An arginine on a loop of the target lay beneath the binder, touched on both its side chain and its backbone. The target was a HEPN domain-containing protein from Methylocystis, and the binder was a 67-residue minibinder. All structures and effects were computed, not measured in experiments.

Target sequence: MVPMFPQLSSGSTALDYLSLARQYQAAAIQLSGYINGGQINWPAYMLVFHGCELALKAYSLRHAPAVHLPKHSLKNLYAIASAHGFSLSSDSIAALDVLEDMHADHWPRYPDNRSGRVLDVEALAGDLLESLIRAVSASF

Starting binder: MTERERKFEELQKAYEEFKENGKVTYPEVDQADLKYLREFMREQGMSKAEKFLFMKALNEAYDRQRQ

Here is the predicted structure of the unmutated complex.
Amino acid sequence: MVPMFPQLSSGSTALDYLSLARQYQAAAIQLSGYINGGQINWPAYMLVFHGCELALKAYSLRHAPAVHLPKHSLKNLYAIASAHGFSLSSDSIAALDVLEDMHADHWPRYPDNRSGRVLDVEALAGDLLESLIRAVSASF
Amino acid sequence: MTERERKFEELQKAYEEFKENGKVTYPEVDQADLKYLREFMREQGMSKAEKFLFMKALNEAYDRQRQ
Repeated sequence: MVPMFPQLSSGSTALDYLSLARQYQAAAIQLSGYINGGQINWPAYMLVFHGCELALKAYSLRHAPAVHLPKHSLKNLYAIASAHGFSLSSDSIAALDVLEDMHADHWPRYPDNRSGRVLDVEALAGDLLESLIRAVSASF
Repeated sequence: MTERERKFEELQKAYEEFKENGKVTYPEVDQADLKYLREFMREQGMSKAEKFLFMKALNEAYDRQRQ
């Protein structure tokens, strides 16, 4: 008889968060290839943003499990992770700052008939979020 | 003048301003021109950070124009 190993989950674990970040990344890459009439693919952008949030939370759940994790800010999540040994290349840090600033400044709540904006969401998913997931994964 | 040449002229002016000042005057470039932006940034040899900061500057210029 093989003993059953109940895995008591607290509802979420660091590996669960990182796995979900990968799923958001895959979805964002697939969705970012969809032609959207010349508009920024804001749904794909939001998938990337949330993937980054999940990856940063995964780091802190693994390395600083007693720390309360704030909602709503990549900058705050990065600051907590950084205080507990997490680091990114300067290129990745700059791209993360751009993602946060774009979210704060440009998150549309209403349709915009004319947009002069341009953003390479595919690069955010494939370069920034990939770098973040790899860095977090390597710390496990 | 081709559409590509017009867009590259706009991007070149914006990039020169960006390199000098960190800000740009709003170019006539939007998401439909993403292919030209990607090609331009590749030809300039921009780092990952510079590409994202340049795109941020382009979008901030758009926001200033709309205010």

That arginine, target Arg117, met binder Gln31, Asn59, Tyr62 and Asp63. Nearby, Arg38 on binder helix 2 paired with target Asp120 and Glu122, while the start of binder helix 3 lay across the target helices carrying Asp91, Ala95, Leu124 and Asp127. Each variant was compared with the parent sequence, the best design up to that point.

## Variant 1

In our computational screen, L34F+K48H+A49G was predicted to weaken binding greatly. Binder Phe34 lost the leucine's contact with target Val118. His48 hydrogen-bonded to target Asp127 but gave up the lysine's contacts with Asp91 and Ser131, while Gly49 bonded to Asp91 through its backbone. The losses may have outweighed the new bonds, and the mutations were dropped.

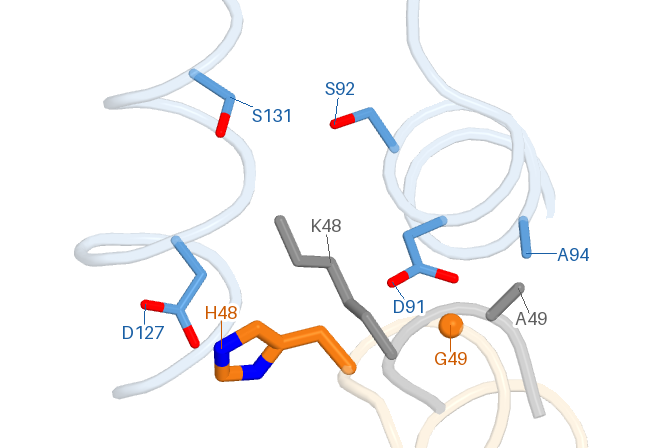
K48H+A49G near target Asp91, Asp127 and Ser131, with old side chains gray, new ones orange and target residues blue. Here and below, any dashes link polar atoms that lie close in one sampled model; only those that persist from model to model count as bonds in the text.

## Variant 2

After R38E+Y62F+R66W, the predicted affinity for the target was far lower. The binder could not be placed reliably, so its new contacts were unknown. Binder Arg38 had formed salt bridges with target Asp120 and Glu122, and a glutamate there plausibly turned attraction into repulsion.

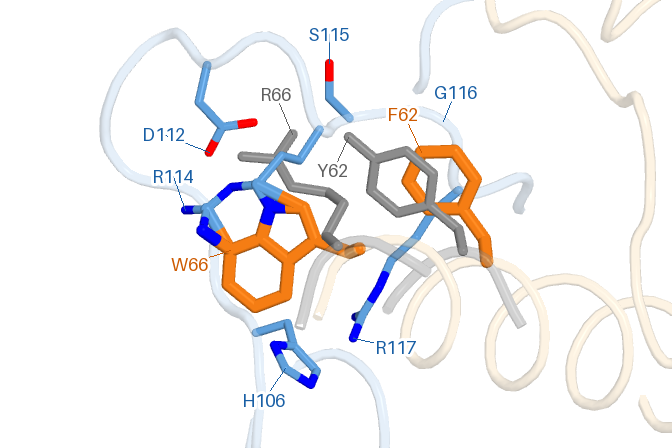
Y62F+R66W beside target Arg114, Ser115, Gly116 and Arg117.

## Variant 3

Change: A32V+R38Q+M55L. Modelled effect on the binder's hold on the target: much looser. Again no dependable complex emerged. Glutamine cannot replace the salt bridges of binder Arg38, so losing the positive charge may have been enough, although Met55 had also rested against target Asp120.

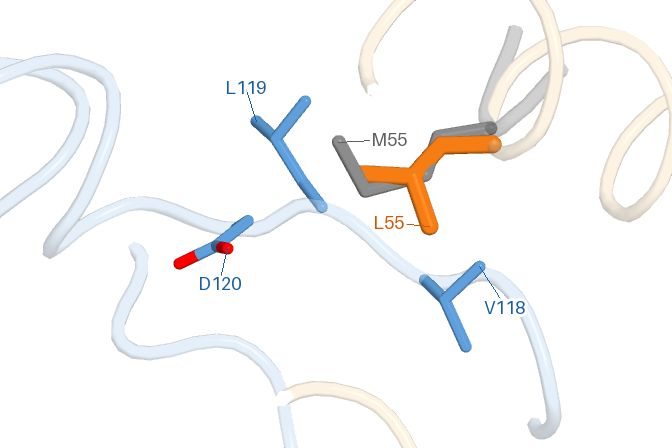
M55L with target Val118, Leu119 and Asp120.

## Variant 4

Under L34Y+R38I+Y62W, the computed affinity moved sharply downward, and the binding arrangement was uncertain. Binder Ile38 offered no charge to the target's acidic pair. Larger side chains also replaced Leu34, which had touched target Val118 and Asp120, and Tyr62, which had lain along the Arg117 loop, so crowding was another possible cause.

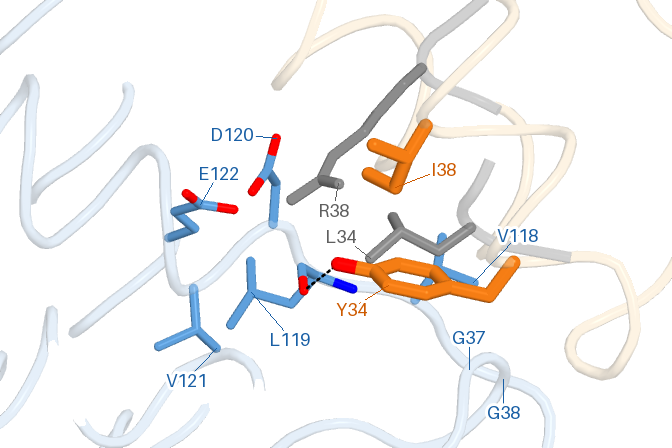
L34Y+R38I near target Val118, Asp120 and Glu122.

## Variant 5

The binder bearing L34I+F52V+D63N was predicted to engage the target less tightly than the parent sequence did. Binder Ile34 lost target Val118, and Val52 kept Leu124 while exchanging Ala95 and Ala123 for Val98. Neutral Asn63 traded the salt bridge with target Arg117 for a hydrogen bond to the Arg114 backbone, perhaps a poor exchange beside such a basic loop.

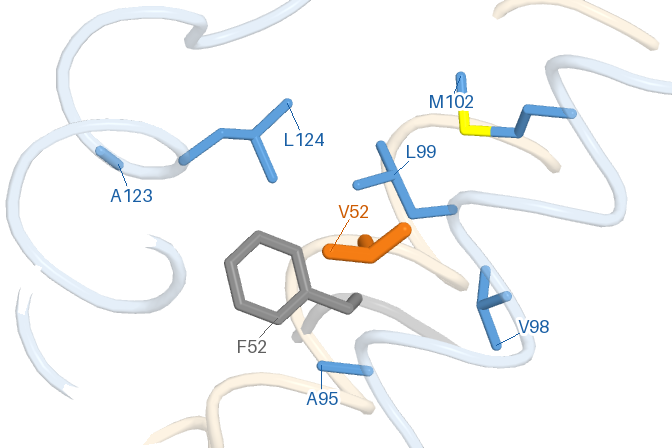
F52V among target Ala95, Val98, Ala123 and Leu124.

## Variant 6

In our screen, L34A+R38P+Y62Q was predicted to weaken binding severely. The binder shifted, Ala34 and Gln62 only grazed the target, and Gln31 lost its backbone bond to target Arg117. Pro38 touched target Asp120 without any salt bridge and may also have disturbed helix 2, since proline lacks a backbone amide hydrogen. The starting design remained the parent sequence.

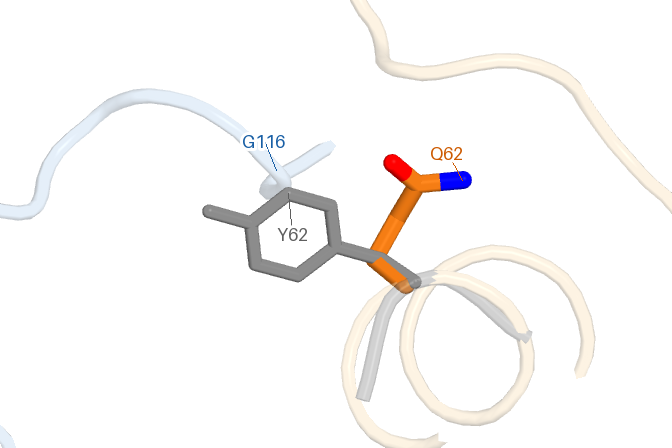
Y62Q near target Gly116, with the old binder laid onto the new pose.

## Variant 7

After D30S+K48L+F52L, the predicted affinity was higher. Binder Leu48 gave up the lysine's bond to target Ser131 but settled against Ala95, Asp127 and Leu128, its backbone bonding to Asp91. Leu52 kept target Ala95 and Leu124 and reached Val98, while Ser30 retained Gly116. Binder Ser47 also gained a hydrogen bond to target Asp91.

The leucines probably suited the nonpolar surface between the target helices, although no mutation was tested alone. All three were carried forward as the new parent sequence.

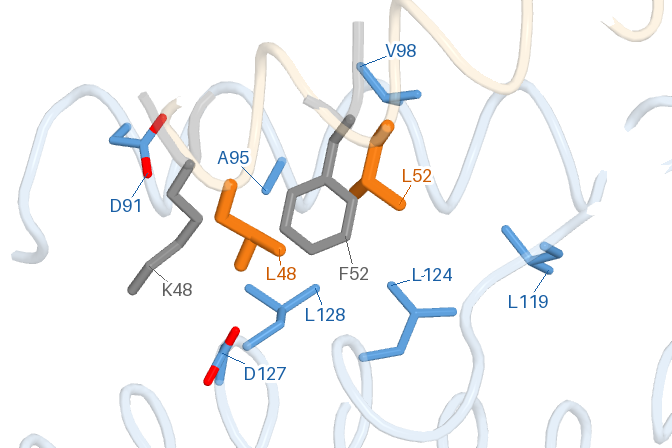
F52L+K48L against target Ala95, Val98, Leu124 and Leu128.

## Variant 8

Change: L48K+M55D+N59Q. Predicted effect on the hold: far looser, with no trustworthy placement of the binder. Besides undoing the leucine at 48, the variant put an acid where binder Met55 had touched target Asp120, inviting repulsion. It also lengthened the amide at 59, which had hydrogen-bonded to the target's Val118 backbone.

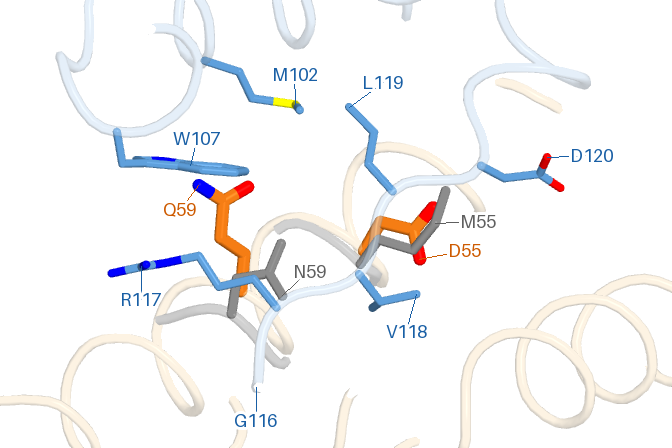
M55D+N59Q near target Arg117, Val118 and Asp120, with the variant laid onto the earlier design's pose.

## Variant 9

Under L37H+D63Y+R66W, the modelled affinity fell steeply. Binder Tyr63 reached target Trp107, Arg114 and the Ser115 backbone, but the salt bridge to Arg117 disappeared. His37 set a more polar group against target Val118, and Trp66 found no lasting partner. Removing binder Arg66 from beside the target's arginines apparently did not compensate.

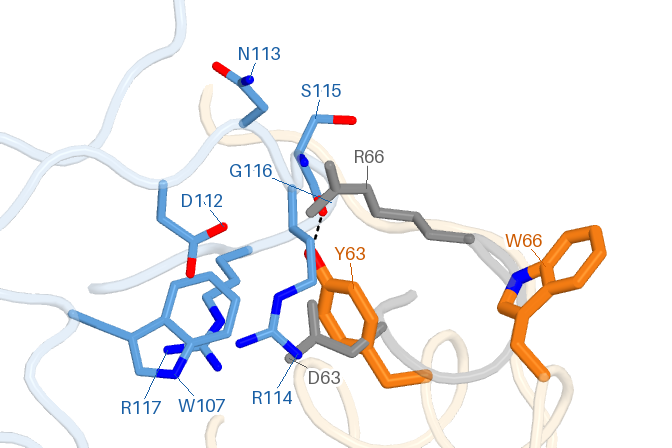
D63Y+R66W near target Trp107, Arg114, Ser115 and Arg117.

## Variant 10

The binder bearing L37F+N59L+Y62F was expected to engage the target less tightly than the parent sequence. Binder Phe37 still touched target Val118. Leu59 leaned on target Trp107 but lost the asparagine's bond to the Val118 backbone, and Phe62 lost the tyrosine's bond to the Ser115 backbone. Nonpolar contact seemed an inadequate substitute along this loop.

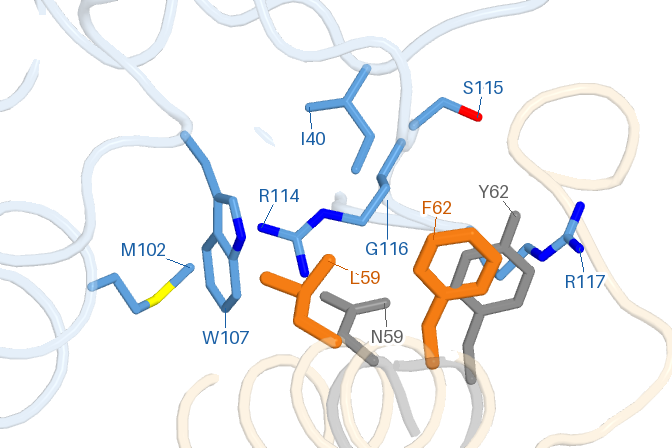
N59L+Y62F beside target Trp107, Arg114, Ser115 and Arg117.

## Variant 11

In our computational screen, K51R+L53K+Y62F was predicted to leave binding about unchanged. Binder Arg51 gained a salt bridge with target Asp127, Lys53 kept the contact with Val98, and Phe62 again lost the Ser115 bond. Either gains and losses cancelled or each was small. The parent sequence was retained.

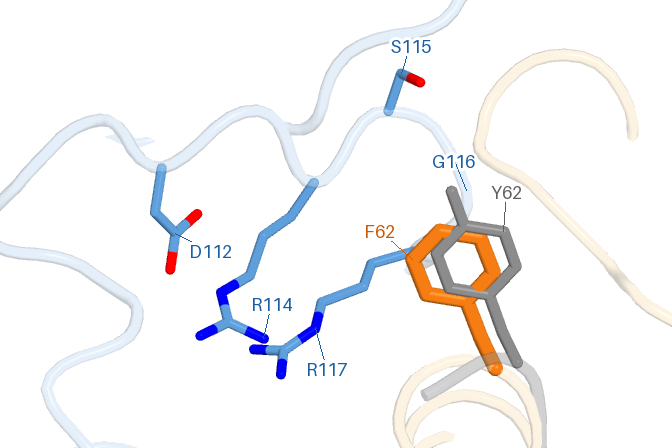
Y62F along target Arg114, Ser115, Gly116 and Arg117.

## Variant 12

After Q31Y+L58E+N59D, the computed affinity was much lower, and no reliable complex was found. Binder Gln31 had nestled against target Gly38, Gln39 and Ile40 while bonding to the Arg117 and Leu119 backbones, a fit tyrosine might not reproduce. The acids at 58 and 59 also brought charge to positions that had met target Val118.

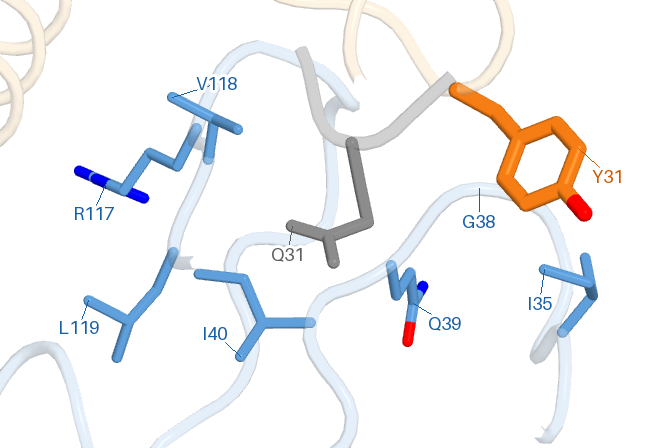
Q31Y near target Gly38, Gln39, Ile40 and Leu119, with the variant laid onto the earlier design's pose.

## Variant 13

Change: L37H+S47R+D63N. Predicted effect on the binder's hold: much looser. Binder Arg47 touched target Asp91 but lost the serine's hydrogen bond and made no salt bridge. His37 stayed on target Val118, and Asn63 again gave up Arg117 for Arg114. The lost polar pairings at both ends of helix 3 were a likely cost.

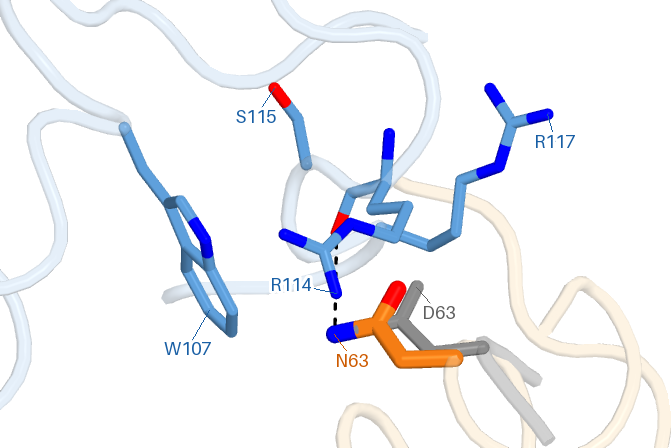
D63N with target Trp107, Arg114 and Arg117.

## Variant 14

Under E16A+M55I+R66N, the predicted affinity hardly moved, and the mutations were not kept. Binder Ile55 retained target Leu119 and touched Val118 in place of Asp120, seemingly an even trade. Position 16 had no persistent target contact before or after, and Asn66 removed a positive charge near the target's arginines without evident benefit.

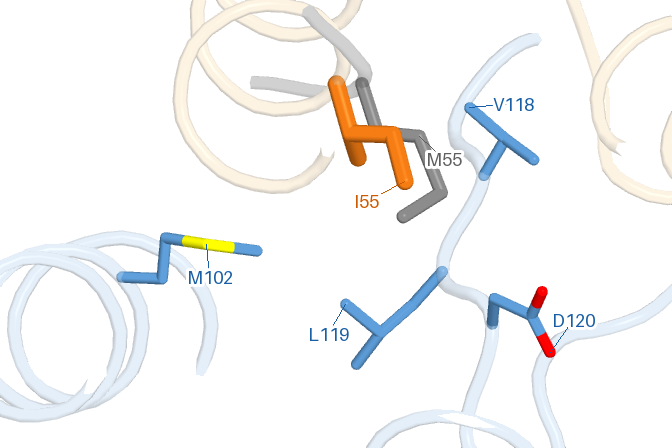
M55I beside target Val118, Leu119 and Asp120.

## Variant 15

The binder bearing S47E+L48A+R66I was modelled as engaging the target far less tightly than the parent sequence. Binder Glu47 replaced a hydrogen bond to target Asp91 with a close approach of like charges. Ala48 kept its backbone bond but no longer reached target Ala95, Asp127 or Leu128. Repulsion and lost packing probably outweighed the contact of Ile66 with target Arg114.

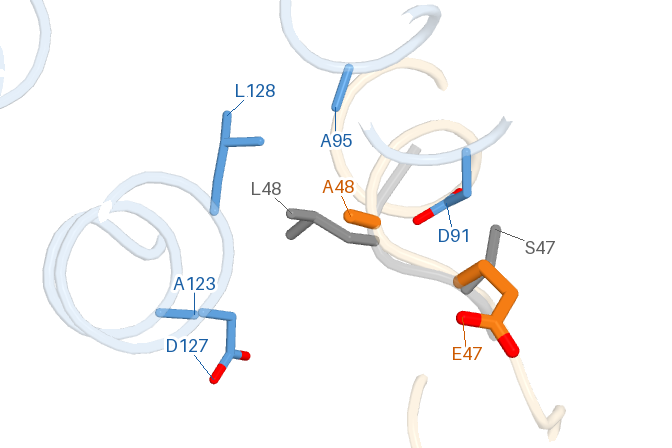
L48A+S47E near target Asp91, Ala95, Asp127 and Leu128.

## Variant 16

In our screen, A32V+L48E+R66I was predicted to leave binding roughly as it was. Binder Glu48 sat near the like charge of target Asp91, yet hydrogen-bonded to Ser92 and Ser131 and still touched Asp127. Val32 met target Val118, Ile66 met Arg114, and Lys51 paired with Asp127. These gains may have offset the loss of leucine's packing. The parent sequence stayed.

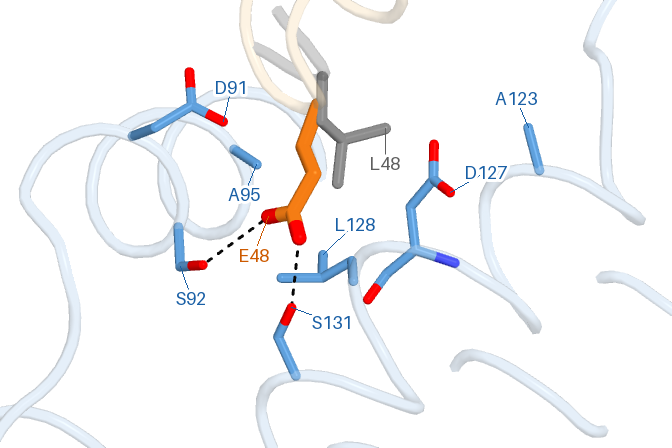
L48E among target Asp91, Ser92, Asp127 and Ser131.

## Variant 17

After K51R+M55Q+L58M, the predicted affinity was higher. Binder Arg51 formed a salt bridge with target Asp127, which the lysine had only brushed. Gln55 stayed against target Leu119 and added a hydrogen bond to the Asp120 backbone, while Met58 largely withdrew from Val118.

K51R had brought no net gain in variant 11, hinting at a role for Gln55, but the differing companion mutations left that unproven. All three mutations entered the parent sequence.

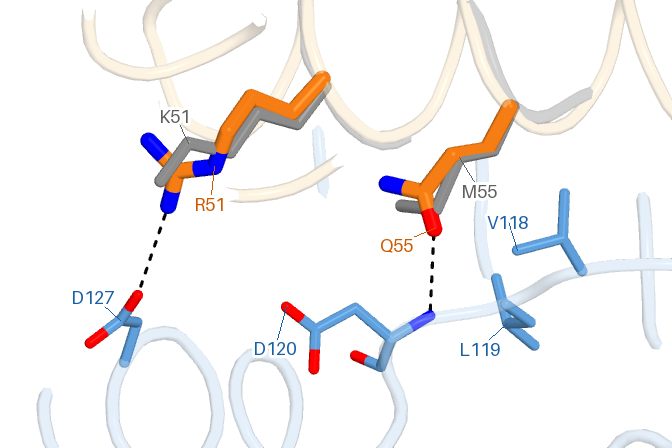
M55Q+K51R with target Leu119, Asp120 and Asp127.

## Variant 18

Change: L48V+L52I+R66H. Computed effect on the hold: looser. Binder Val48 only skimmed target Asp91 and Asp127, Ile52 lost Leu124, and His66 had no stable partner. The salt bridge from Arg51 to target Asp127 also vanished. Side chains branching next to the backbone seemed to reach this surface less well than leucine, and the mutations were dropped.

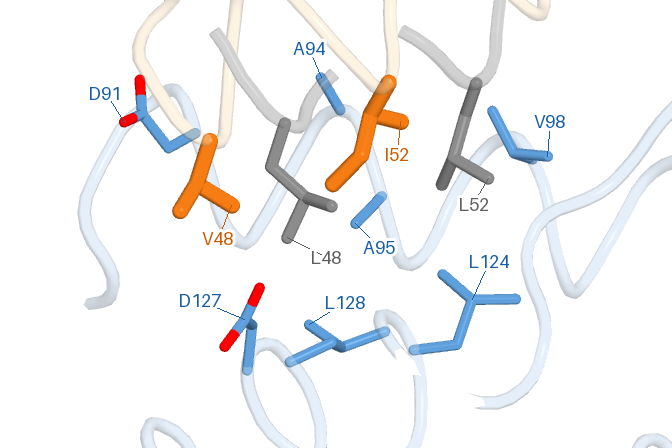
L52I+L48V near target Ala95, Val98, Leu124 and Asp127.

## The final design

The best design was variant 17, carrying D30S+K48L+K51R+F52L+M55Q+L58M relative to the start. It was predicted to bind far better than the starting binder, and its interface was modelled with confidence.

Final binder: MTERERKFEELQKAYEEFKENGKVTYPEVSQADLKYLREFMREQGMSLAERLLFQKAMNEAYDRQRQ

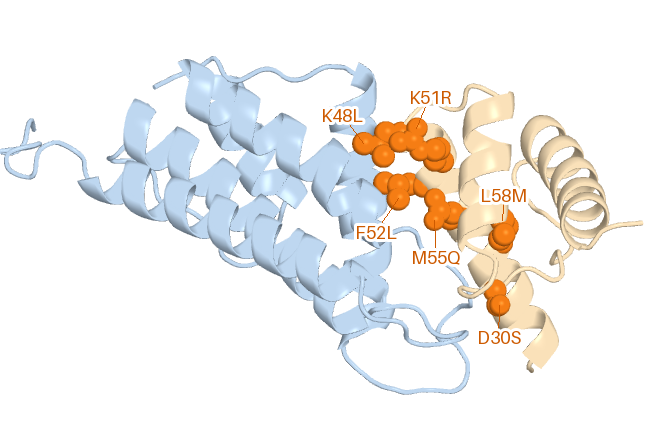
The whole final complex, with the target pale blue, the binder pale orange and side chains that differ from the start as orange spheres.

## What the predictions favored

Because mutations came in groups, the preferences at single positions were inferences. Along the target's Arg117 loop, the predictions favored neutral amides that bond to backbone: binder Gln31, Gln55 and Asn59. An aromatic residue suited position 62, and every replacement of Asp63 accompanied a decline, although in the final model it met target Arg114 and the Gly116 backbone instead of bridging to Arg117. Binder Leu34 and Leu37, beside target Asp120 and Val118, were never improved upon.

On the target helices, the predictions favored leucine at binder positions 48 and 52, covering target Ala95, Val98, Leu124 and Leu128, with Ser47 bonding to target Asp91. Glutamate at 48 was tolerated in a variant where it found hydrogen bonds. The target's other acids were best met by arginines, binder Arg38 for Asp120 and Glu122 and binder Arg51 for Asp127.

The predictions argued against replacing binder Arg38, shortening the side chain at 48, putting valine or isoleucine at 52, placing acids at 47 or 55 beside target aspartates, and giving up the hydrogen bonds from Gln31 and Asn59 to the target's backbone.